# A nanobody against the strands of a KH domain protein

Target, a KH domain-containing protein from Eubacteriales: MRDLVDYLVKQIIDEESYEIVMLEDDTNVEIKVFVDKDKIAKLIGKFGRTAKAIRILVKAAAQNSDKHYEVSIEEKK

Starting nanobody (VHH): EVQLLESGGGEVQPGGSLRLSCAASGFTFSSSYMSWYRQAPGKQREWVSVITYSGGISYAESVKGRFTISRDNAKNTLYLQMSSLRAEDTAVYYCARFSGSYLSISSASWGQGTLVTVKP

Predicted starting complex, target first:
């Protein structure tokens, strides 16, 4: 799953502009994409369309998992 | 050998503040994912905050706006500044180190914990 998100994000912004962390507990996996401030709008996209597409693809890829997958996009400081 | 030593816990009134420290050794601190977890009596250990090696910071919703994570790579030290403390923040707080970007309880190196008690 991390590799899918990495692949999708690197089609949109520089590899050096973001960092991906997977946070797992018993019921959830949260994929946190930390993005440089000047690139965050590009990853979110117009009306949030790009971020929404990433979330849809992740949830489709996770359809066989017994855990809930979420993607959060967070600003690097 | 990874070593993590938490300090700064103690007893505080509601609305009070504490600063937790975690002294780290035995690994390259500046390139590690560092996190705070906490465990209240009778509960599972829960994630509080993470700081990445590149400056990414995230918080659990229950502590957002009240807790601040930071790191000092020159001193190999992780910090958690806690303010506006509430009774539900009473727990043993653990420093956690992850060698990669997959953060699960089973993959962490743990400190011994420091107790934070918020009196009613």
């Amino acid at each position: 799953m991390r590799d899918l998100v990495d692949y999708l994000v690197k089609q949109i912004i520089d590899e050096e502009s973001y960092e991906i962390v997977m946070l797992e507990d018993d019921t959830n996996v949260e994929i946190k994409v930390f993005v440089d401030k000047d690139k965050i709008a590009k990853l979110i996209g117009k009306f949030g369309r790009t971020a929404k597409a990433i979330r849809i693809l992740v949830k489709a890829a996770a359809q066989n998992s017994d855990k809930h997958y979420e993607v959060s996009i967070e600003e690097k400081k | 050998e990874v070593q993590l030593l938490e300090s700064g816990g103690g007893e505080v009134q509601p609305g009070g503040s504490l600063r937790l420290s975690c002294a780290a050794s035995g690994f390259t601190f500046s390139s590690s994912y560092m996190s705070w977890y906490r465990q209240a009596p009778g509960k599972q250990r829960e994630w509080v905050s993470v700081i990445t090696y590149s400056g990414g910071i995230s918080y659990a919703e229950s502590v957002k706006g009240r807790f601040t994570i930071s790191r000092d790579n020159a001193k190999n030290t992780l910090y958690l500044q806690m303010s506006s403390l509430r009774a539900e923040d009473t727990a043993v707080y653990y420093c956690a180190r992850f060698s990669g970007s997959y953060l699960s309880i089973s993959s962490a190196s743990w400190g011994q914990g420091t107790l934070v008690t918020v009196k009613p």

The site lay mostly on the target's β-strands. In the binder's CDR3, S101 and L103 paired backbone to backbone with the strand carrying target M22 and E24. CDR2 reached target E19, K32, F34 and E74, CDR1's Y33 met target E19 and V21, and framework W47 rested on target L23 and K32. Numbering is sequential along each chain, not an antibody scheme.

None of these binders was made or tested; structures and outcomes alike are predictions. Each round edited the best design so far, called the template.

## CDR3 on the strand, CDR2 beside F34

Round 1 combined S101D, Y102G and L103I. Besides the backbone pairing, S101 had hydrogen-bonded to target R2, and L103 had covered target V21 and L23. Y102 had lain against target M22 and E24, hydrogen-bonding to the latter. The thing to know about this trio is that it greatly weakened the predicted interaction. No reliable pose emerged. Glycine's flexibility, the missing ring or isoleucine's branching could each have unsettled the pairing.

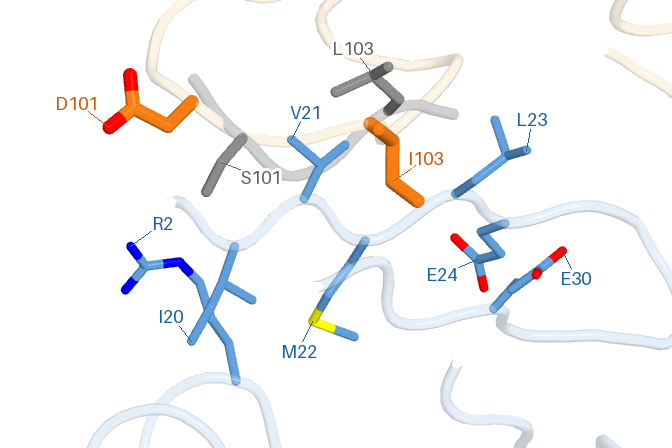
L103I and S101D laid onto the template's pose near target R2 and I20–E24, with old side chains gray, new ones orange and target residues blue. Dashes in these pictures mark polar contacts in a single prediction; some don't hold up in repeat predictions, and the text doesn't count them.

Round 2 made Y33L, G56I and S107N. Y33 had hydrogen-bonded to target E19 and touched V21, G56 had only grazed target F34 and K76, and S107 had no steady partner. Predicted affinity increased, and this became the template. L33 kept target V21, N107 stayed free, and I56 settled against target E19, F34 and K76. Binder I57 gained a backbone hydrogen bond with target K77, and S101 gained contacts with target I20 and V21, while T52 and S58 gave some up. Filling the space beside the phenylalanine with a hydrophobic side chain plausibly helped, though no edit was isolated.

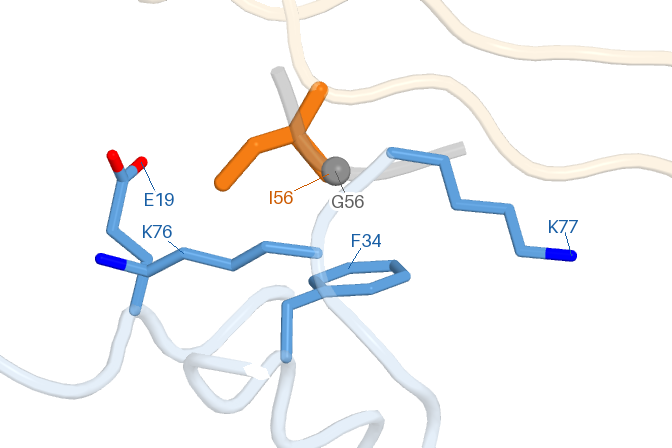
G56I beside target E19, F34, K76 and K77.

Round 3 tried I56L, at the residue now covering target E19, F34 and K76. The variant was modelled as a poorer binder. Leucine reached the same residues, but I57 lost its bond to target K77 and L103 lost target V21. Isoleucine's β-branch may have held the neighbouring backbone in a better shape for pairing.

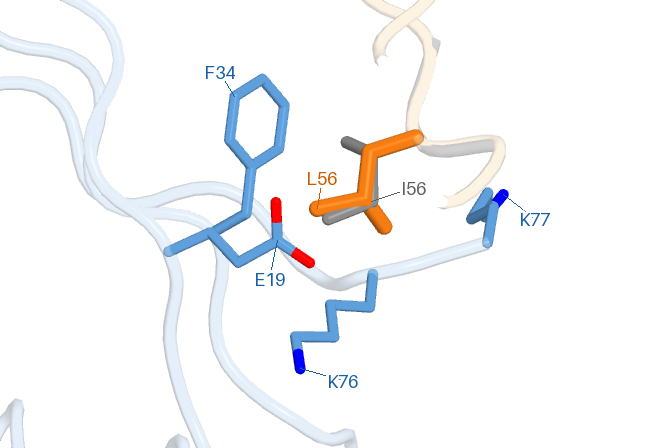
I56L beside target E19, F34, K76 and K77.

## Binder position 103 and the CDR2 loop

Round 4 made L103Y, replacing the leucine that lay on target V21 and L23 and paired with M22 and E24. This edit alone sharply weakened the predicted interaction, leaving no dependable pose. The ring was probably too bulky to fit while the backbones stayed paired.

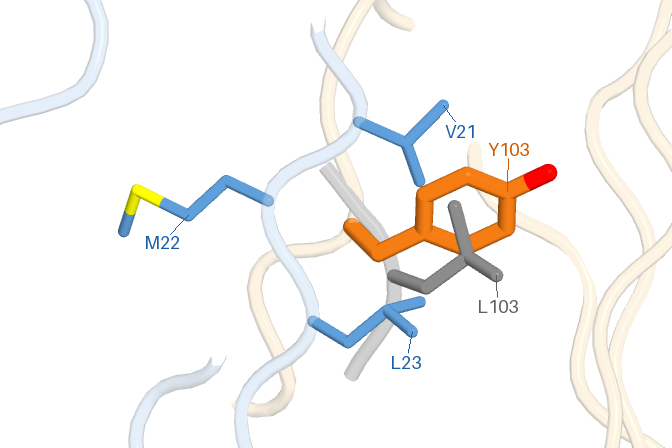
L103Y by target V21, M22 and L23.

Round 5 joined I56N, at the isoleucine over target F34, to L103P, at the strand-pairing leucine. Computed affinity fell far below the template's. N56 hydrogen-bonded to target E19 and the K77 backbone. P103 touched target M22 and L23 but made neither backbone bond, and binder I57 and S101 also lost hydrogen bonds. Proline has no amide hydrogen to donate, so broken pairing was a likely contributor that new polar contacts could not offset.

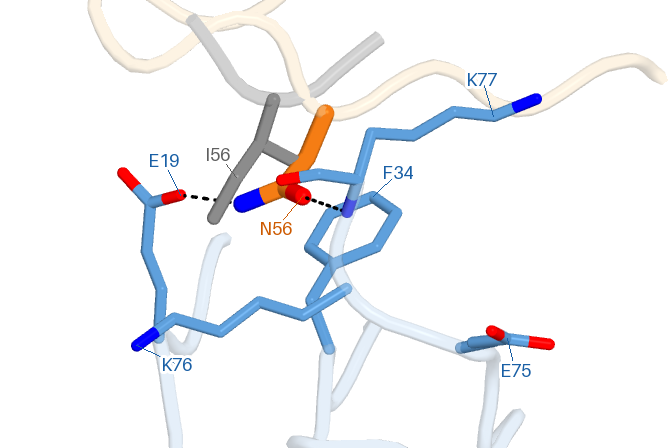
I56N among target E19, F34 and E75–K77.

Round 6 combined I56L, I57L and L103N. The old residues had supplied, respectively, the contact over target F34, the backbone bond to K77 and the hold on V21–E24. The variant behaved in the model as a badly compromised binder. The pose shifted: L56 kept its neighbours, but L57 and N103 merely brushed the target, and S101 lost target R2, I20 and V21. Polar asparagine was presumably a poor match for valine and leucine, although I56L had already carried a cost alone.

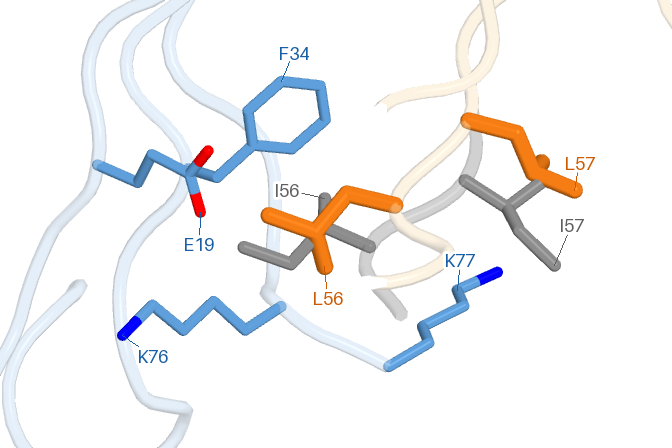
I56L and I57L near target E19, F34, K76 and K77.

Round 7 made I56W, I57Q and Y102E, changing the CDR2 pair by target F34 and K77 and the tyrosine on target M22 and E24. Together they greatly weakened the predicted interaction, and the binder could not be placed with confidence. Repulsion between the new glutamate and target E24 was one possible cause, and tryptophan's bulk another.

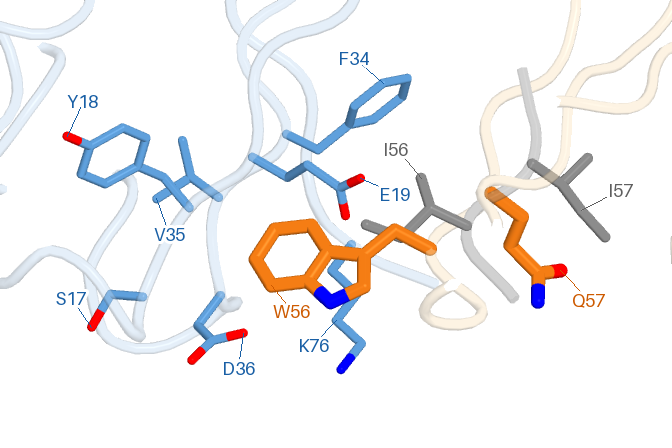
I56W and I57Q near target S17–E19, F34–D36 and K76.

Round 8 tried S54Y, at a serine hydrogen-bonded to target E19. Expected affinity dropped steeply, and no convincing pose remained. Tyrosine also has a hydroxyl, but probably held it too far out to replace serine's.

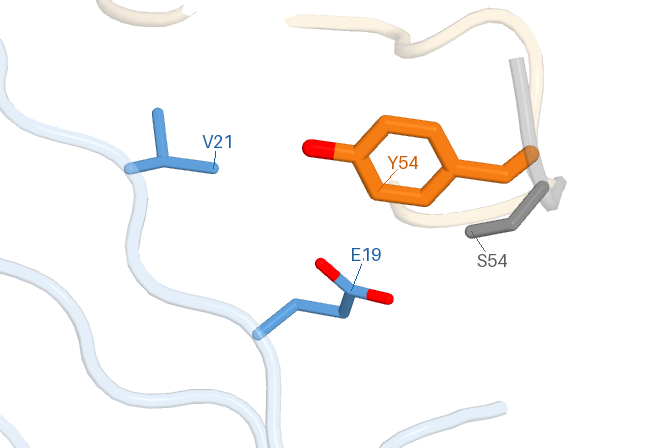
S54Y near target E19 and V21.

Round 9 paired I56R with L103I, replacing the side chains on target E19, F34 and K76 and on V21 and L23. The variant was predicted to be a much poorer binder, with no settled pose. Arginine put positive charge near target K76, and isoleucine moved a branch next to the paired backbone. Either could have been responsible.

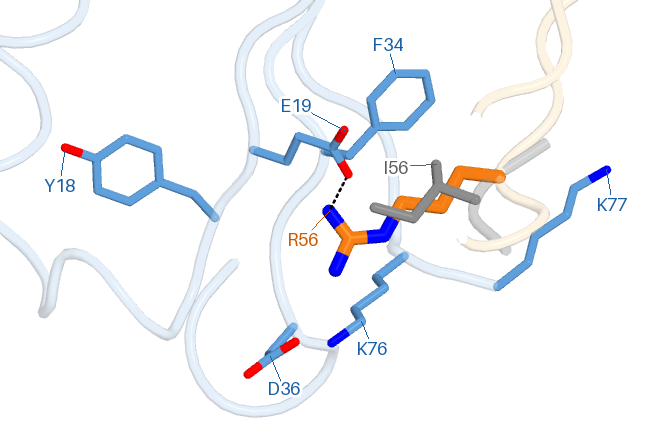
I56R near target E19, F34, D36, K76 and K77.

## The V21 and E24 surfaces

Round 10 made L33Y and I56G, restoring the starting residues where leucine had touched target V21 and isoleucine target E19, F34 and K76. The reversal severely weakened the modelled interaction and gave no trustworthy pose. That suggested L33, I56 or both mattered in round 2. The contacts did not explain why a design differing from the start only by N107 lost its pose.

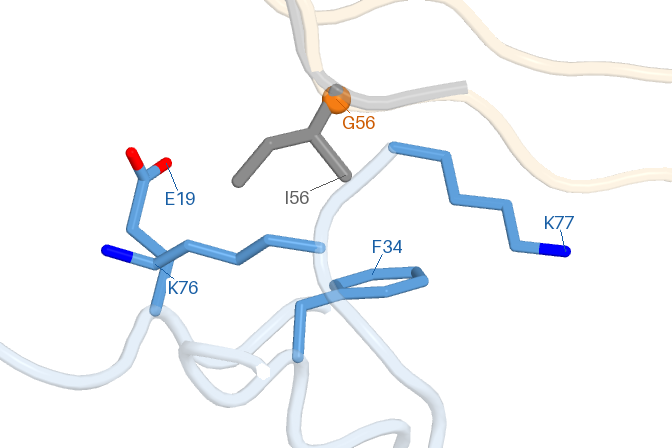
I56G laid onto the template's pose, by target E19, F34, K76 and K77.

Round 11 combined T52L and I105P. T52 by then only skimmed target E19 and V21, and I105 had no lasting contact. Predicted affinity rose, and both edits entered the template. L52 rested on target V21, P105 came just within reach of E24, and binder S104 gained a hydrogen bond to that glutamate, while S101 lost its bond to target I20. Leucine may have covered the hydrophobic patch better, and proline may have stiffened CDR3, but their shares could not be separated.

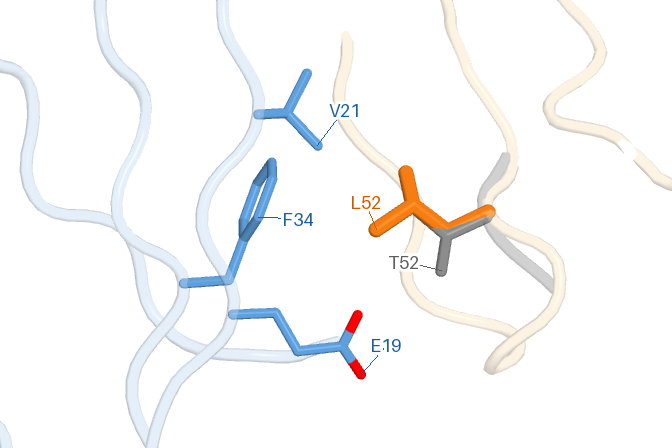
T52L beside target E19, V21 and F34.

Round 12 tried L103F, again at the leucine over target V21 and L23. The variant came out as a far weaker predicted binder, without a reliable pose. Since phenylalanine lacks tyrosine's hydroxyl and fared similarly, size and shape seemed to matter here beyond hydrophobicity.

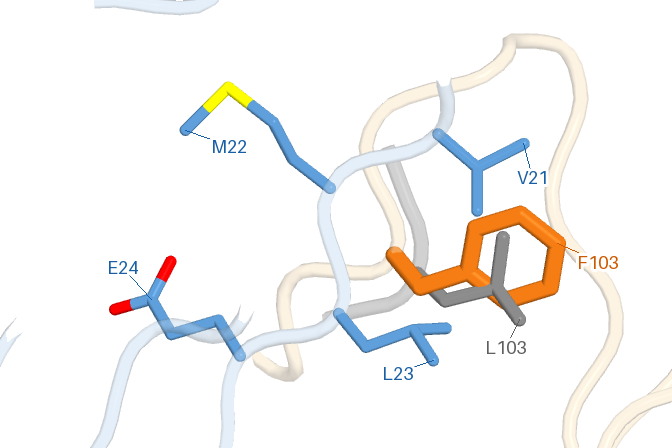
L103F against target V21–E24.

## CDR2 and the target's C-terminal end

Round 13 made I56F and Y102K, at the isoleucine on target E19, F34 and K76 and the tyrosine on target M22 and E24. The pair weakened the computed interaction by a wide margin. F56 kept the same partners, and K102 formed a salt bridge with target E24 but left M22. Hydrogen bonds vanished from binder I57 to target K77, S104 to target E24, and framework Q44 to target D26. The charge pair apparently could not repay those losses.

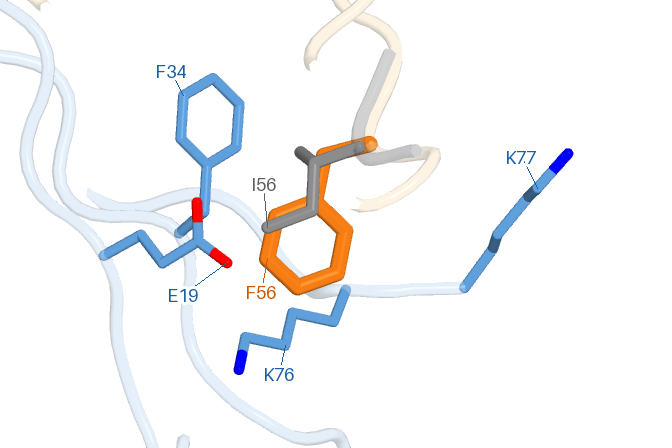
I56F beside target E19, F34, K76 and K77.

Round 14 tried G55A, at a glycine that scarcely reached target K77. Predicted affinity decreased sharply. Alanine made no closer contact, and the bonds from I57 to target K77 and Q44 to target D26 disappeared. The loop may have needed a backbone conformation that glycine adopts more easily.

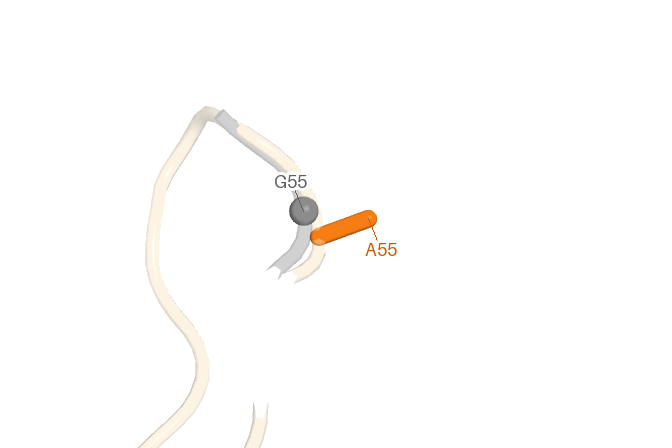
G55A, with no target residue near enough to draw.

Round 15 made Y53R, at a CDR2 tyrosine with no steady target contact. The variant behaved as an improved binder in the prediction and became the template. Arginine found no steady partner either, so the contacts did not explain the gain. Longer-range attraction to the site's acidic residues was one possibility.

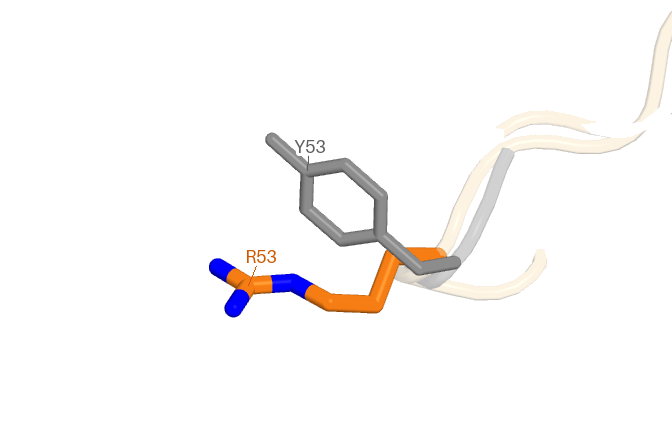
Y53R, with no target residue near enough to draw.

Round 16 combined L52I and S104H. In this template, L52 lay on target V21 and F34, and S104 hydrogen-bonded to target E24. These edits greatly weakened the predicted interaction. I52 only grazed target E19 and V21, H104 touched target E24 without the hydrogen bond, and the bonds to target D26 and K77 were lost. Reduced hydrophobic cover and the missing serine hydroxyl could both have contributed.

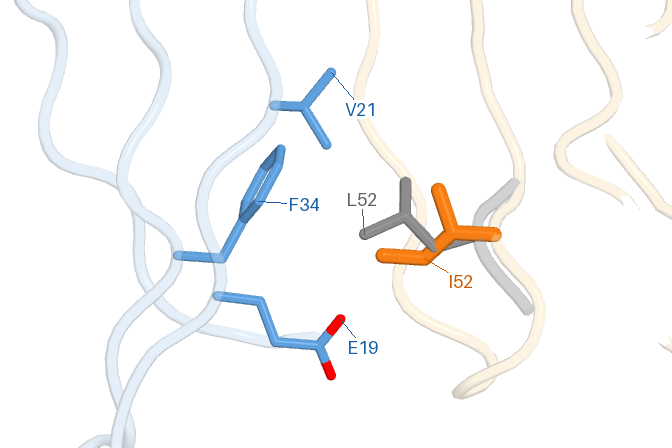
L52I near target E19, V21 and F34.

## The whole interface

The best design came from round 15. It carried Y33L, T52L, Y53R, G56I, I105P and S107N, and was predicted to bind far better than the start, with a confidently modelled interface.

Final sequence: EVQLLESGGGEVQPGGSLRLSCAASGFTFSSSLMSWYRQAPGKQREWVSVILRSGIISYAESVKGRFTISRDNAKNTLYLQMSSLRAEDTAVYYCARFSGSYLSPSNASWGQGTLVTVKP

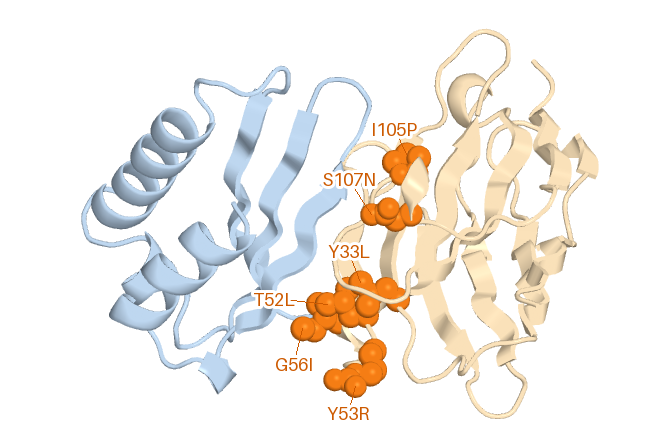
The final complex, with the target pale blue, the binder pale orange and side chains that differ from the start as orange spheres.

The predictions favored a CDR3 whose backbone paired with target M22 and E24. That meant leucine at binder 103 over target V21 and L23, flanked by Y102 and by serines at 101 and 104 for hydrogen bonds to target R2 and E24. Aromatics at 103 were strongly disfavored. Its other replacements, and those at 101, 102 and 104, fared badly too, but were tried only in combinations.

In CDR2, they favored aliphatic side chains of a particular shape over target V21 and F34: leucine at 52 and isoleucine at 56. They also favored a small hydrogen-bonding serine at 54 for target E19, glycine at 55 and, for unclear reasons, arginine at 53. Binder S58, W47 and Q44 completed the interface but were never edited.

The changes to avoid, by these predictions, were added bulk at 54, 55 or 103, casual swaps between leucine and isoleucine, and anything that disturbed CDR3's strand pairing or the backbone bond from binder I57 to target K77.